The starting design is a 70-residue minibinder with three helices, set against a GNAT family N-acetyltransferase from Phaeodactylibacter sp.

Target sequence: MLEITTSRLRLIALSLEQLNLLINNMDQLQEQLGLTPFDVQLTPEFDAEYIESIQEFCLPQVEAYPEDYAWFTHWIVVHQTDNRRIGGIGLGGLPDEQGESMIGYYIDPRYAGRGLATEAAGALCNWLGRDVRLDALIATVPVGHIASERVLQKIGFEQISVDEGLGLWRKEV

Starting design: MSDKAREVLLEAYKKLTKKFLELKENGASEEEIREEAMELYREFREELKEQFPDIAPFVHYELILFLAFL

Predicted starting complex, target first:
């Protein structure tokens, strides 16, 4: 099981079997991982789309690229003290011909404002930077979304352009 | 990810961002913003499946992660 541990968090790259559990039976995934039951909720509509997007993208990519599955799978964020899945991180697959990949992440709002997104995304970015194929990570944030901009700045992203209110951010690794 | 996939994704991000900023400027609640952004995402999803079926799964996954910031 591929896992990154930080001071407060465990980041787990879900295996193919674990992705299938997430899609079909989140309670069983949490039980298999020994986690305290906790429902990450951003909106009711989000949960349905979240599961479907993992089924449509992550699952077939992990099946196709088992040796590089860390780049295609969904990562879950576990709060160590509470022993709860509190968020997730997704990547844009293997670095492209420019050596770039995308990163996106979320933390349950009940855990917001504690520096946990910075800790999670920062640790994964540092771990991914060990792969020589990666030159940079790309993230996007609406201009004026202050909390997200601060997270990106703290983990070493720089805003490289703004287009119609969308900020494009890049971290060279 | 291909250059086309990145271009399609960035256009989608811009549309969602525009919607988010308009709703926020008009005083919409965070719940209203998320509902409207999700509705726009679903419309995009249908268009993407038809127009760019090979790219759509990638774009949908990235958009859902982006919506977590809104």
């Amino acid at each position: 099981m591929l896992e990154i541990t930080t001071s407060r968090l465990r980041l787990i790259a879900l295996s193919l079997e674990q992705l299938n559990l997430l899609i079909n039976n989140m309670d069983q995934l949490q039980e298999q991982l020994g986690l305290t039951p906790f429902d990450v909720q951003l909106t009711p509509e989000f949960d349905a789309e979240y599961i479907e997007s993992i089924q449509e993208f992550c699952l077939p990519q992990v099946e196709a690229y088992p040796e590089d599955y860390a780049w295609f799978t969904h990562w879950i964020v576990v709060h160590q003290t509470d022993n709860r899945r509190i968020g997730g991180i997704g990547l844009g697959g293997l670095p492209d011909e420019q050596g770039e990949s995308m990163i996106g992440y979320y933390i349950d709002p009940r855990y917001a404002g504690r520096g946990l997104a910075t800790e999670a995304a920062g640790a994964l970015c540092n771990w991914l930077g060990r792969d020589v194929r990666l030159d940079a990570l790309i993230a996007t944030v609406p201009v004026g979304h202050i909390a997200s901009e601060r997270v990106l700045q703290k983990i070493g992203f720089e805003q490289i352009s703004v287009d119609e209110g969308l900020g494009l951010w890049r971290k060279e690794v | 990810m291909s250059d086309k996939a990145r271009e399609v994704l960035l256009e989608a991000y811009k549309k969602l961002t525009k919607k988010f900023l308009e709703l926020k400027e008009n005083g919409a609640s965070e719940e209203e913003i998320r509902e409207e952004a999700m509705e726009l995402y679903r419309e995009f999803r249908e268009e993407l499946k038809e127009q760019f079926p090979d790219i759509a799964p990638f774009v949908h996954y990235e958009l859902i992660l982006f919506l977590a910031f809104l």

The binder's third helix lays Y61, I64, L65 and A68 on a surface formed by target residues including F46, F57, G90 and Y106. Its first helix meets the target around M102, P142 and L166, while its second faces a target helix bearing E45, E49 and E52. All structures and effects described here are computed, not measured: each complex is predicted and then scored at its interface.

## Round 1: R6→M

R6, on the binder's first helix, forms a salt bridge with target E100. With methionine in its place, predicted affinity is about the same, and the starting design remains the current lead. M6 rests against target M102, while binder M1 loses that contact, so the gains and losses may cancel.

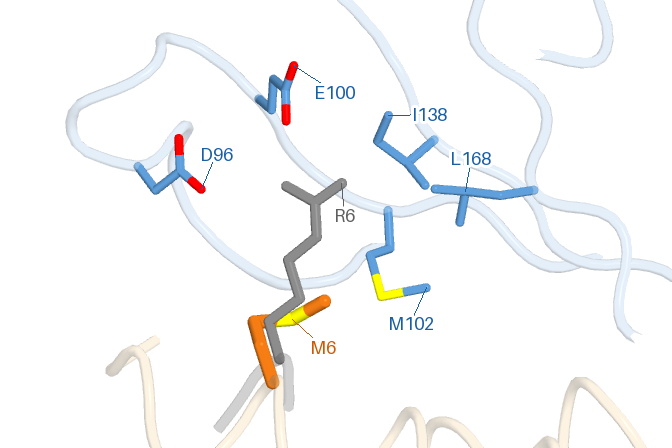
R6→M near target E100 and M102, with the old side chain in gray, the new one in orange and target residues in blue. Throughout, dashed lines are the polar contacts of just the one model drawn; the description keeps to bonds found in a majority of the models.

## Round 2: K14→R

Binder K14 lies against target D163, E164 and L166 and pairs its charge with D163. Substituting arginine leaves computed binding level, and lysine stays. R14 touches only D163, without the salt bridge, which suggests that this pairing is dispensable.

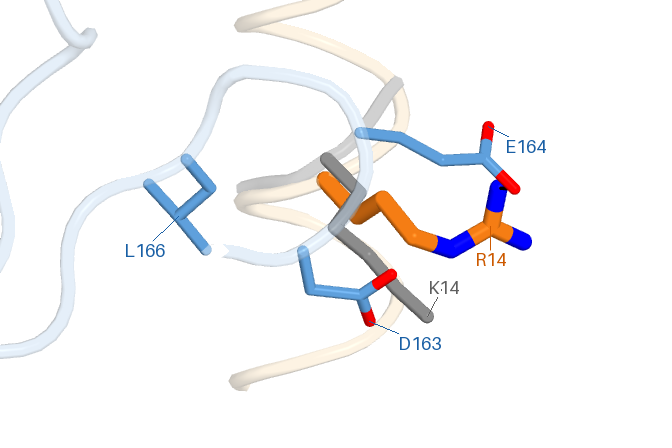
K14→R beside target D163, E164 and L166.

## Round 3: P57→Y

P57, early in the binder's third helix, contacts target E56 and F57. The tyrosine variant is far inferior by the score and is discarded. Y57 reaches target S53, F57 and C58 and hydrogen-bonds to H74, but the binder shifts, and its T17 leaves target P142 and L166. The large ring probably fits only by disturbing contacts elsewhere.

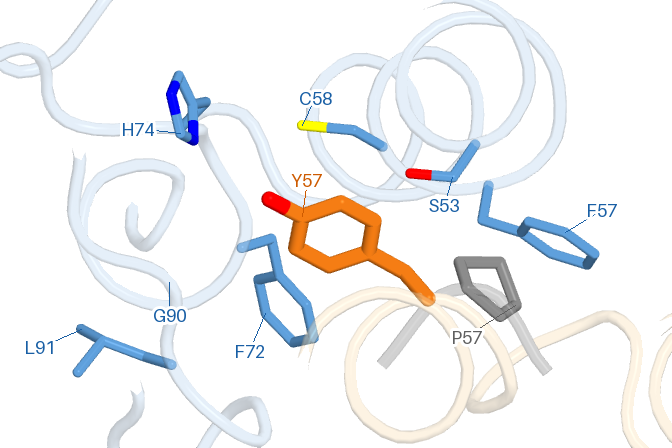
P57→Y near target S53, F57, C58 and H74, with the old binder overlaid on the new pose.

## Round 4: K49→R

K49, on the binder's second helix, only grazes target E52 and E56. Arginine here makes no appreciable difference to the prediction and is not kept. R49 does form salt bridges with both glutamates, but such pairs often yield little when they must compete with water.

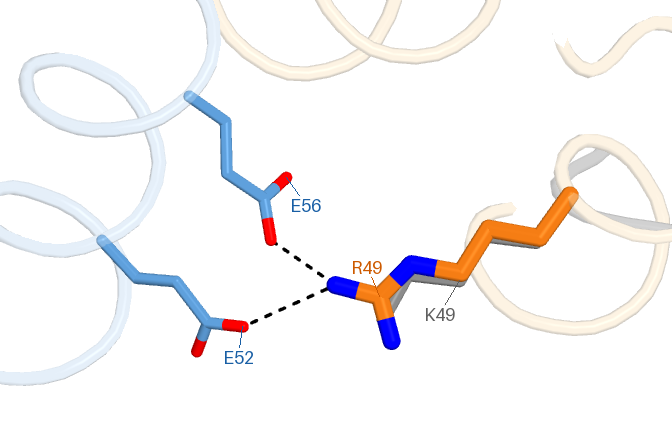
K49→R with target E52 and E56.

## Round 5: R45→W

Binder R45 forms salt bridges with target E49 and E52. With tryptophan, the design comes out about even, so the current lead stands. W45 merely brushes target E56, and binder R42 gains a salt bridge with target E45. The neighboring charge may compensate, or the original pairs may contribute little.

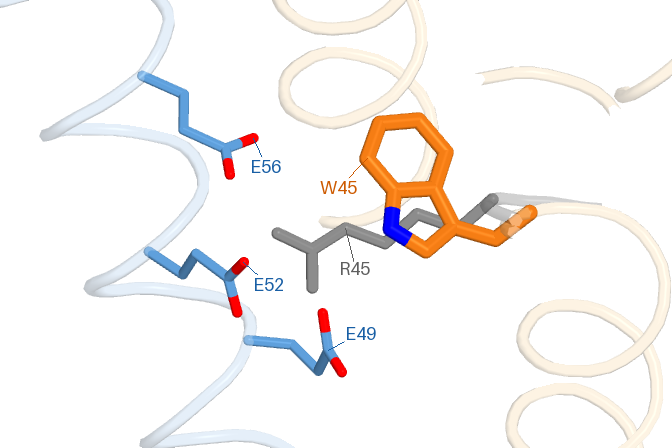
R45→W facing target E49, E52 and E56.

## Round 6: L65→R

L65, in the binder's third helix, sits against target G90, G104 and Y106. Arginine is predicted to impair binding severely and is rejected. R65 contacts target Y105 and hydrogen-bonds to the backbone of T140, while the pose moves and binder Y61 loses target S53. Glycines leave a surface that a nonpolar side chain can cover closely, and a long, charged one likely suits it poorly.

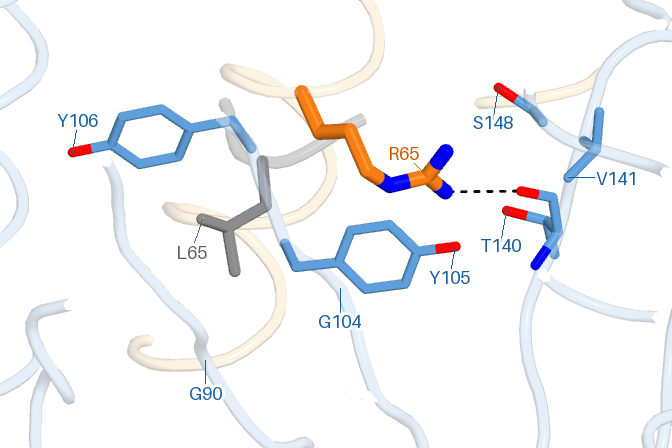
L65→R among target G90, G104, Y105, Y106 and T140.

## Round 7: R34→H

R34, on the binder's second helix, touches target T43. Histidine leaves predicted affinity essentially unchanged and is not carried forward. H34 contacts target F46 instead, and binder R42 switches its salt bridge from target E49 to E45. This region seems to accept alternative arrangements.

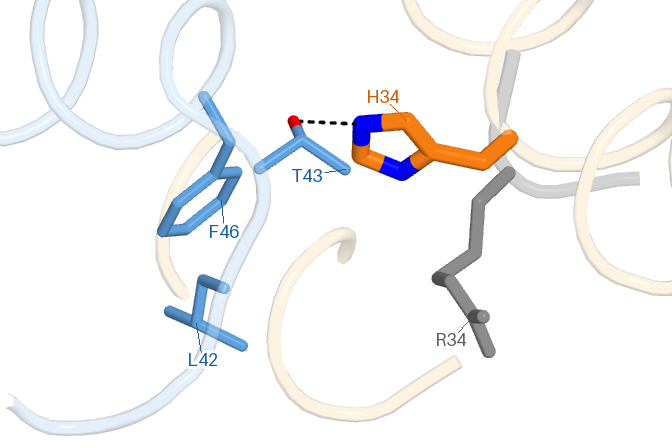
R34→H near target L42, T43 and F46.

## Round 8: T17→F

Binder T17 nestles against target P142, G165 and L166. With phenylalanine, computed binding goes down sharply, and threonine is retained. F17 keeps P142 and G165 and trades L166 for E164, but the binder is displaced: its I64 loses target Y50, and its A68 loses target Y106. The ring is probably too bulky for this spot.

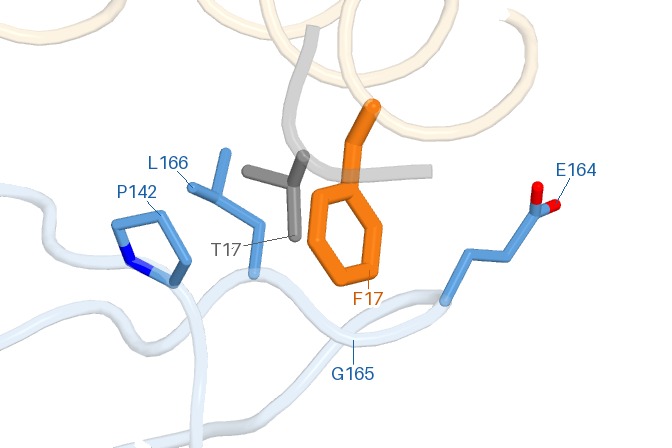
T17→F against target P142, E164, G165 and L166.

## Round 9: Y13→K

Y13, on the binder's first helix, lies across target M102, T140 and L166. The lysine variant comes out ahead in the prediction and becomes the current lead. K13 gives up M102, stays against T140 and L166, and adds a hydrogen bond to T140. Lysine may suit this mixed surface because its carbon chain supplies nonpolar contact while its amino group finds a polar partner.

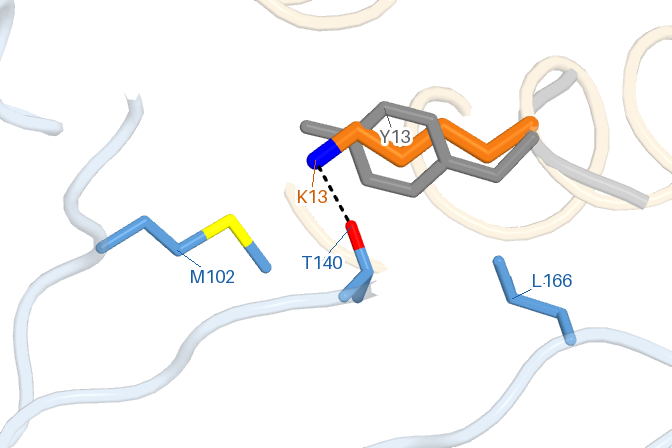
Y13→K with target M102, T140 and L166.

## Round 10: R45→K

In the current lead, binder R45 pairs with target E49, E52 and E56. Lysine is neither superior nor inferior by the score, so arginine remains. K45 preserves the salt bridges to E49 and E52, and the one to E56 is apparently not needed.

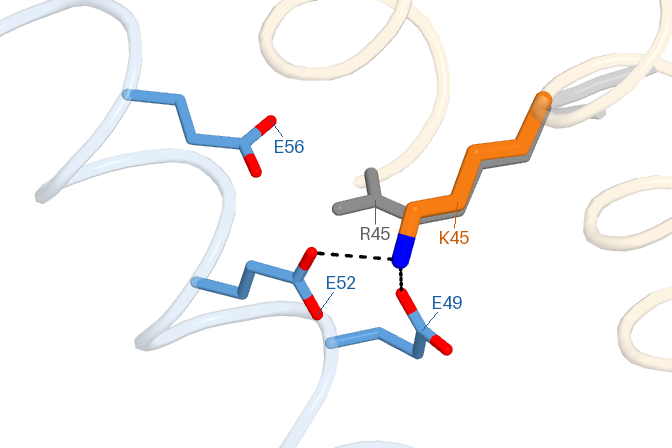
R45→K facing target E49, E52 and E56.

## Round 11: L70→M

L70, the binder's last residue, rests on target P142. Computed binding holds steady with methionine, and the substitution is set aside. M70 makes the same contact, as might be expected from a nonpolar side chain of similar size.

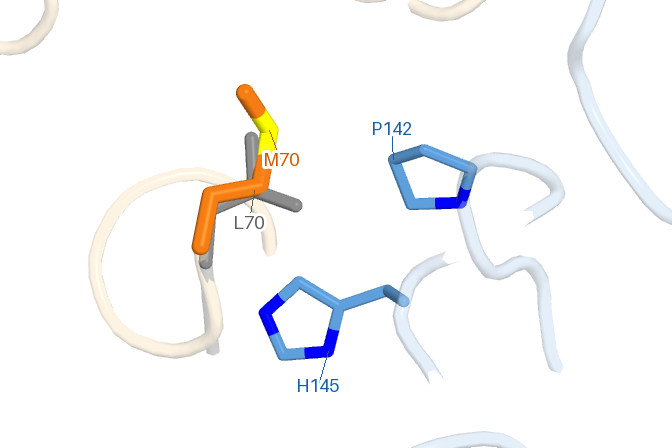
L70→M beside target P142 and H145.

## Round 12: R42→L

Binder R42 forms a salt bridge with target E45 in the current lead. The leucine variant finishes level in the prediction and is not adopted. L42 leans on target E49, which also gains a hydrogen bond from binder Y41. These contacts may offset the lost charge pair.

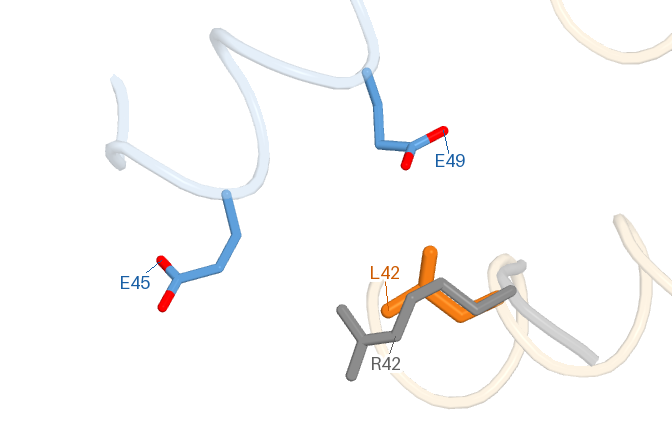
R42→L near target E45 and E49.

## Round 13: F69→L

F69, at the end of the binder's third helix, contacts target Y105, V141 and S148. Leucine gives much the same predicted affinity, and the current lead is unchanged. L69 keeps V141 and S148 but loses Y105, suggesting that the aromatic ring brings little net benefit.

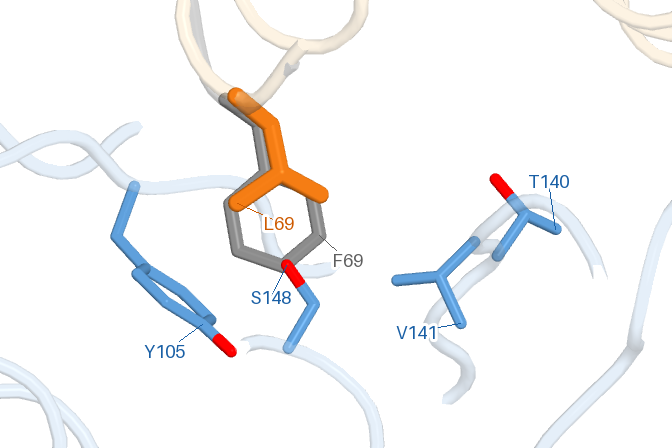
F69→L among target Y105, V141 and S148.

## Round 14: R45→M

This substitution removes the charge that binder R45 presents to target E49, E52 and E56. Computed binding hardly moves, and arginine stays. M45 has no consistent target contact, but binder K49 pairs with target E52, and binder Y41 and H60 hydrogen-bond to target E49. Since tryptophan, lysine and methionine are all tolerated, position 45 appears nonessential, perhaps because its neighbors can serve the same glutamates.

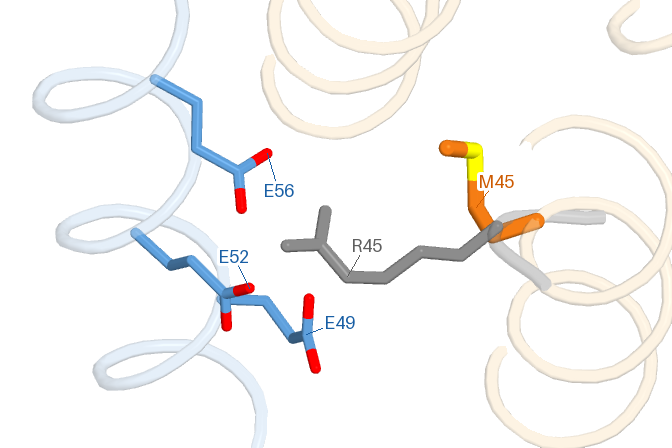
R45→M facing target E49, E52 and E56.

## Round 15: P57→V

Valine now replaces binder P57, which lies against target E56 and F57. Predicted affinity is lower, and proline is kept. V57 touches the same residues, so the contacts do not explain the loss. Because tyrosine also falls behind, proline's compact ring or its constraint on the backbone may matter near the start of this helix.

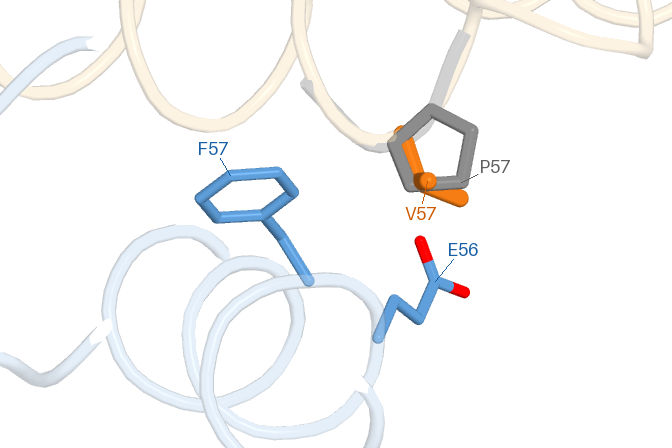
P57→V against target E56 and F57.

## Round 16: F69→A

Alanine cuts binder F69 back to a methyl group where the ring meets target Y105, V141 and S148. The substitution is predicted to improve binding, and this variant becomes the current lead. Those side-chain contacts disappear, but the backbones of binder A69 and L70 hydrogen-bond to target H145. Binder L65 also regains target G104, and binder R34 touches target L42. A very small residue may let the helix end settle in a way that leucine, still fairly bulky, does not.

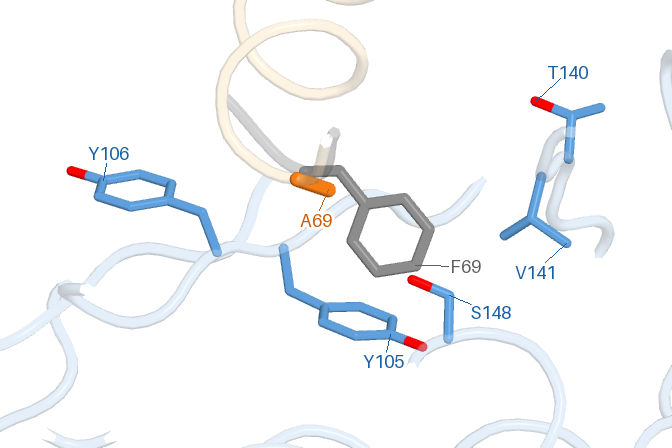
F69→A near target Y105, V141 and S148.

## Round 17: F66→K

F66, on the binder's third helix, lies against target P142 and L166. With lysine, the design comes out behind in the prediction, so phenylalanine stays. K66 hydrogen-bonds to the backbone of target T140, but the ring's contacts are gone. Binder L70 also leaves target P142, and both A69 and L70 lose their hydrogen bonds to target H145. The ring probably helps hold the end of the helix in place.

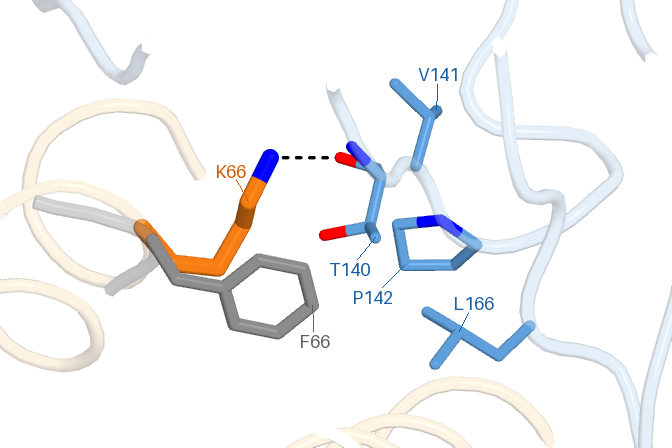
F66→K near target T140, P142 and L166.

## The final design

The best design overall is the one from round 16, carrying Y13→K and F69→A. It is far superior to the starting design by the score, and its interface is predicted with confidence.

Final design: MSDKAREVLLEAKKKLTKKFLELKENGASEEEIREEAMELYREFREELKEQFPDIAPFVHYELILFLAAL

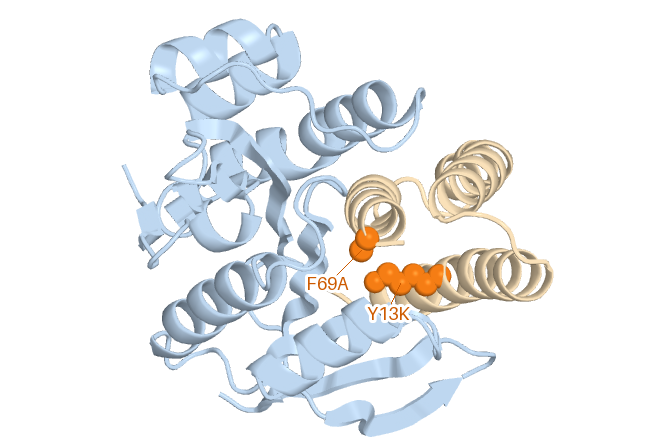
The final complex, with the target in pale blue, the binder in pale orange and the side chains that differ from the start as orange spheres.

## What the target wants from a binder

The predictions favor a closely fitted, largely nonpolar third helix: proline at binder position 57 against target E56 and F57, leucine at 65 over target G90, G104 and Y106, and phenylalanine at 66 on target P142 and L166. Binder Y61, I64 and A68 also make extensive contact, though no substitution tests them. Alanine is preferred at 69, with the nearby backbone hydrogen-bonding to target H145, and either leucine or methionine serves at 70.

On the first helix, the predictions favor lysine at 13, able to hydrogen-bond to target T140, and a compact residue such as threonine at 17. Binder positions 6, 14, 34, 42, 45 and 49 tolerate the substitutions tried, and adding or removing salt bridges there barely changes computed binding.

The changes to avoid are large rings at 17 or 57, valine at 57, and positive charges in place of the nonpolar residues at 65 or 66. In these models, a new hydrogen bond does not make up for disturbing the fit of the surrounding interface.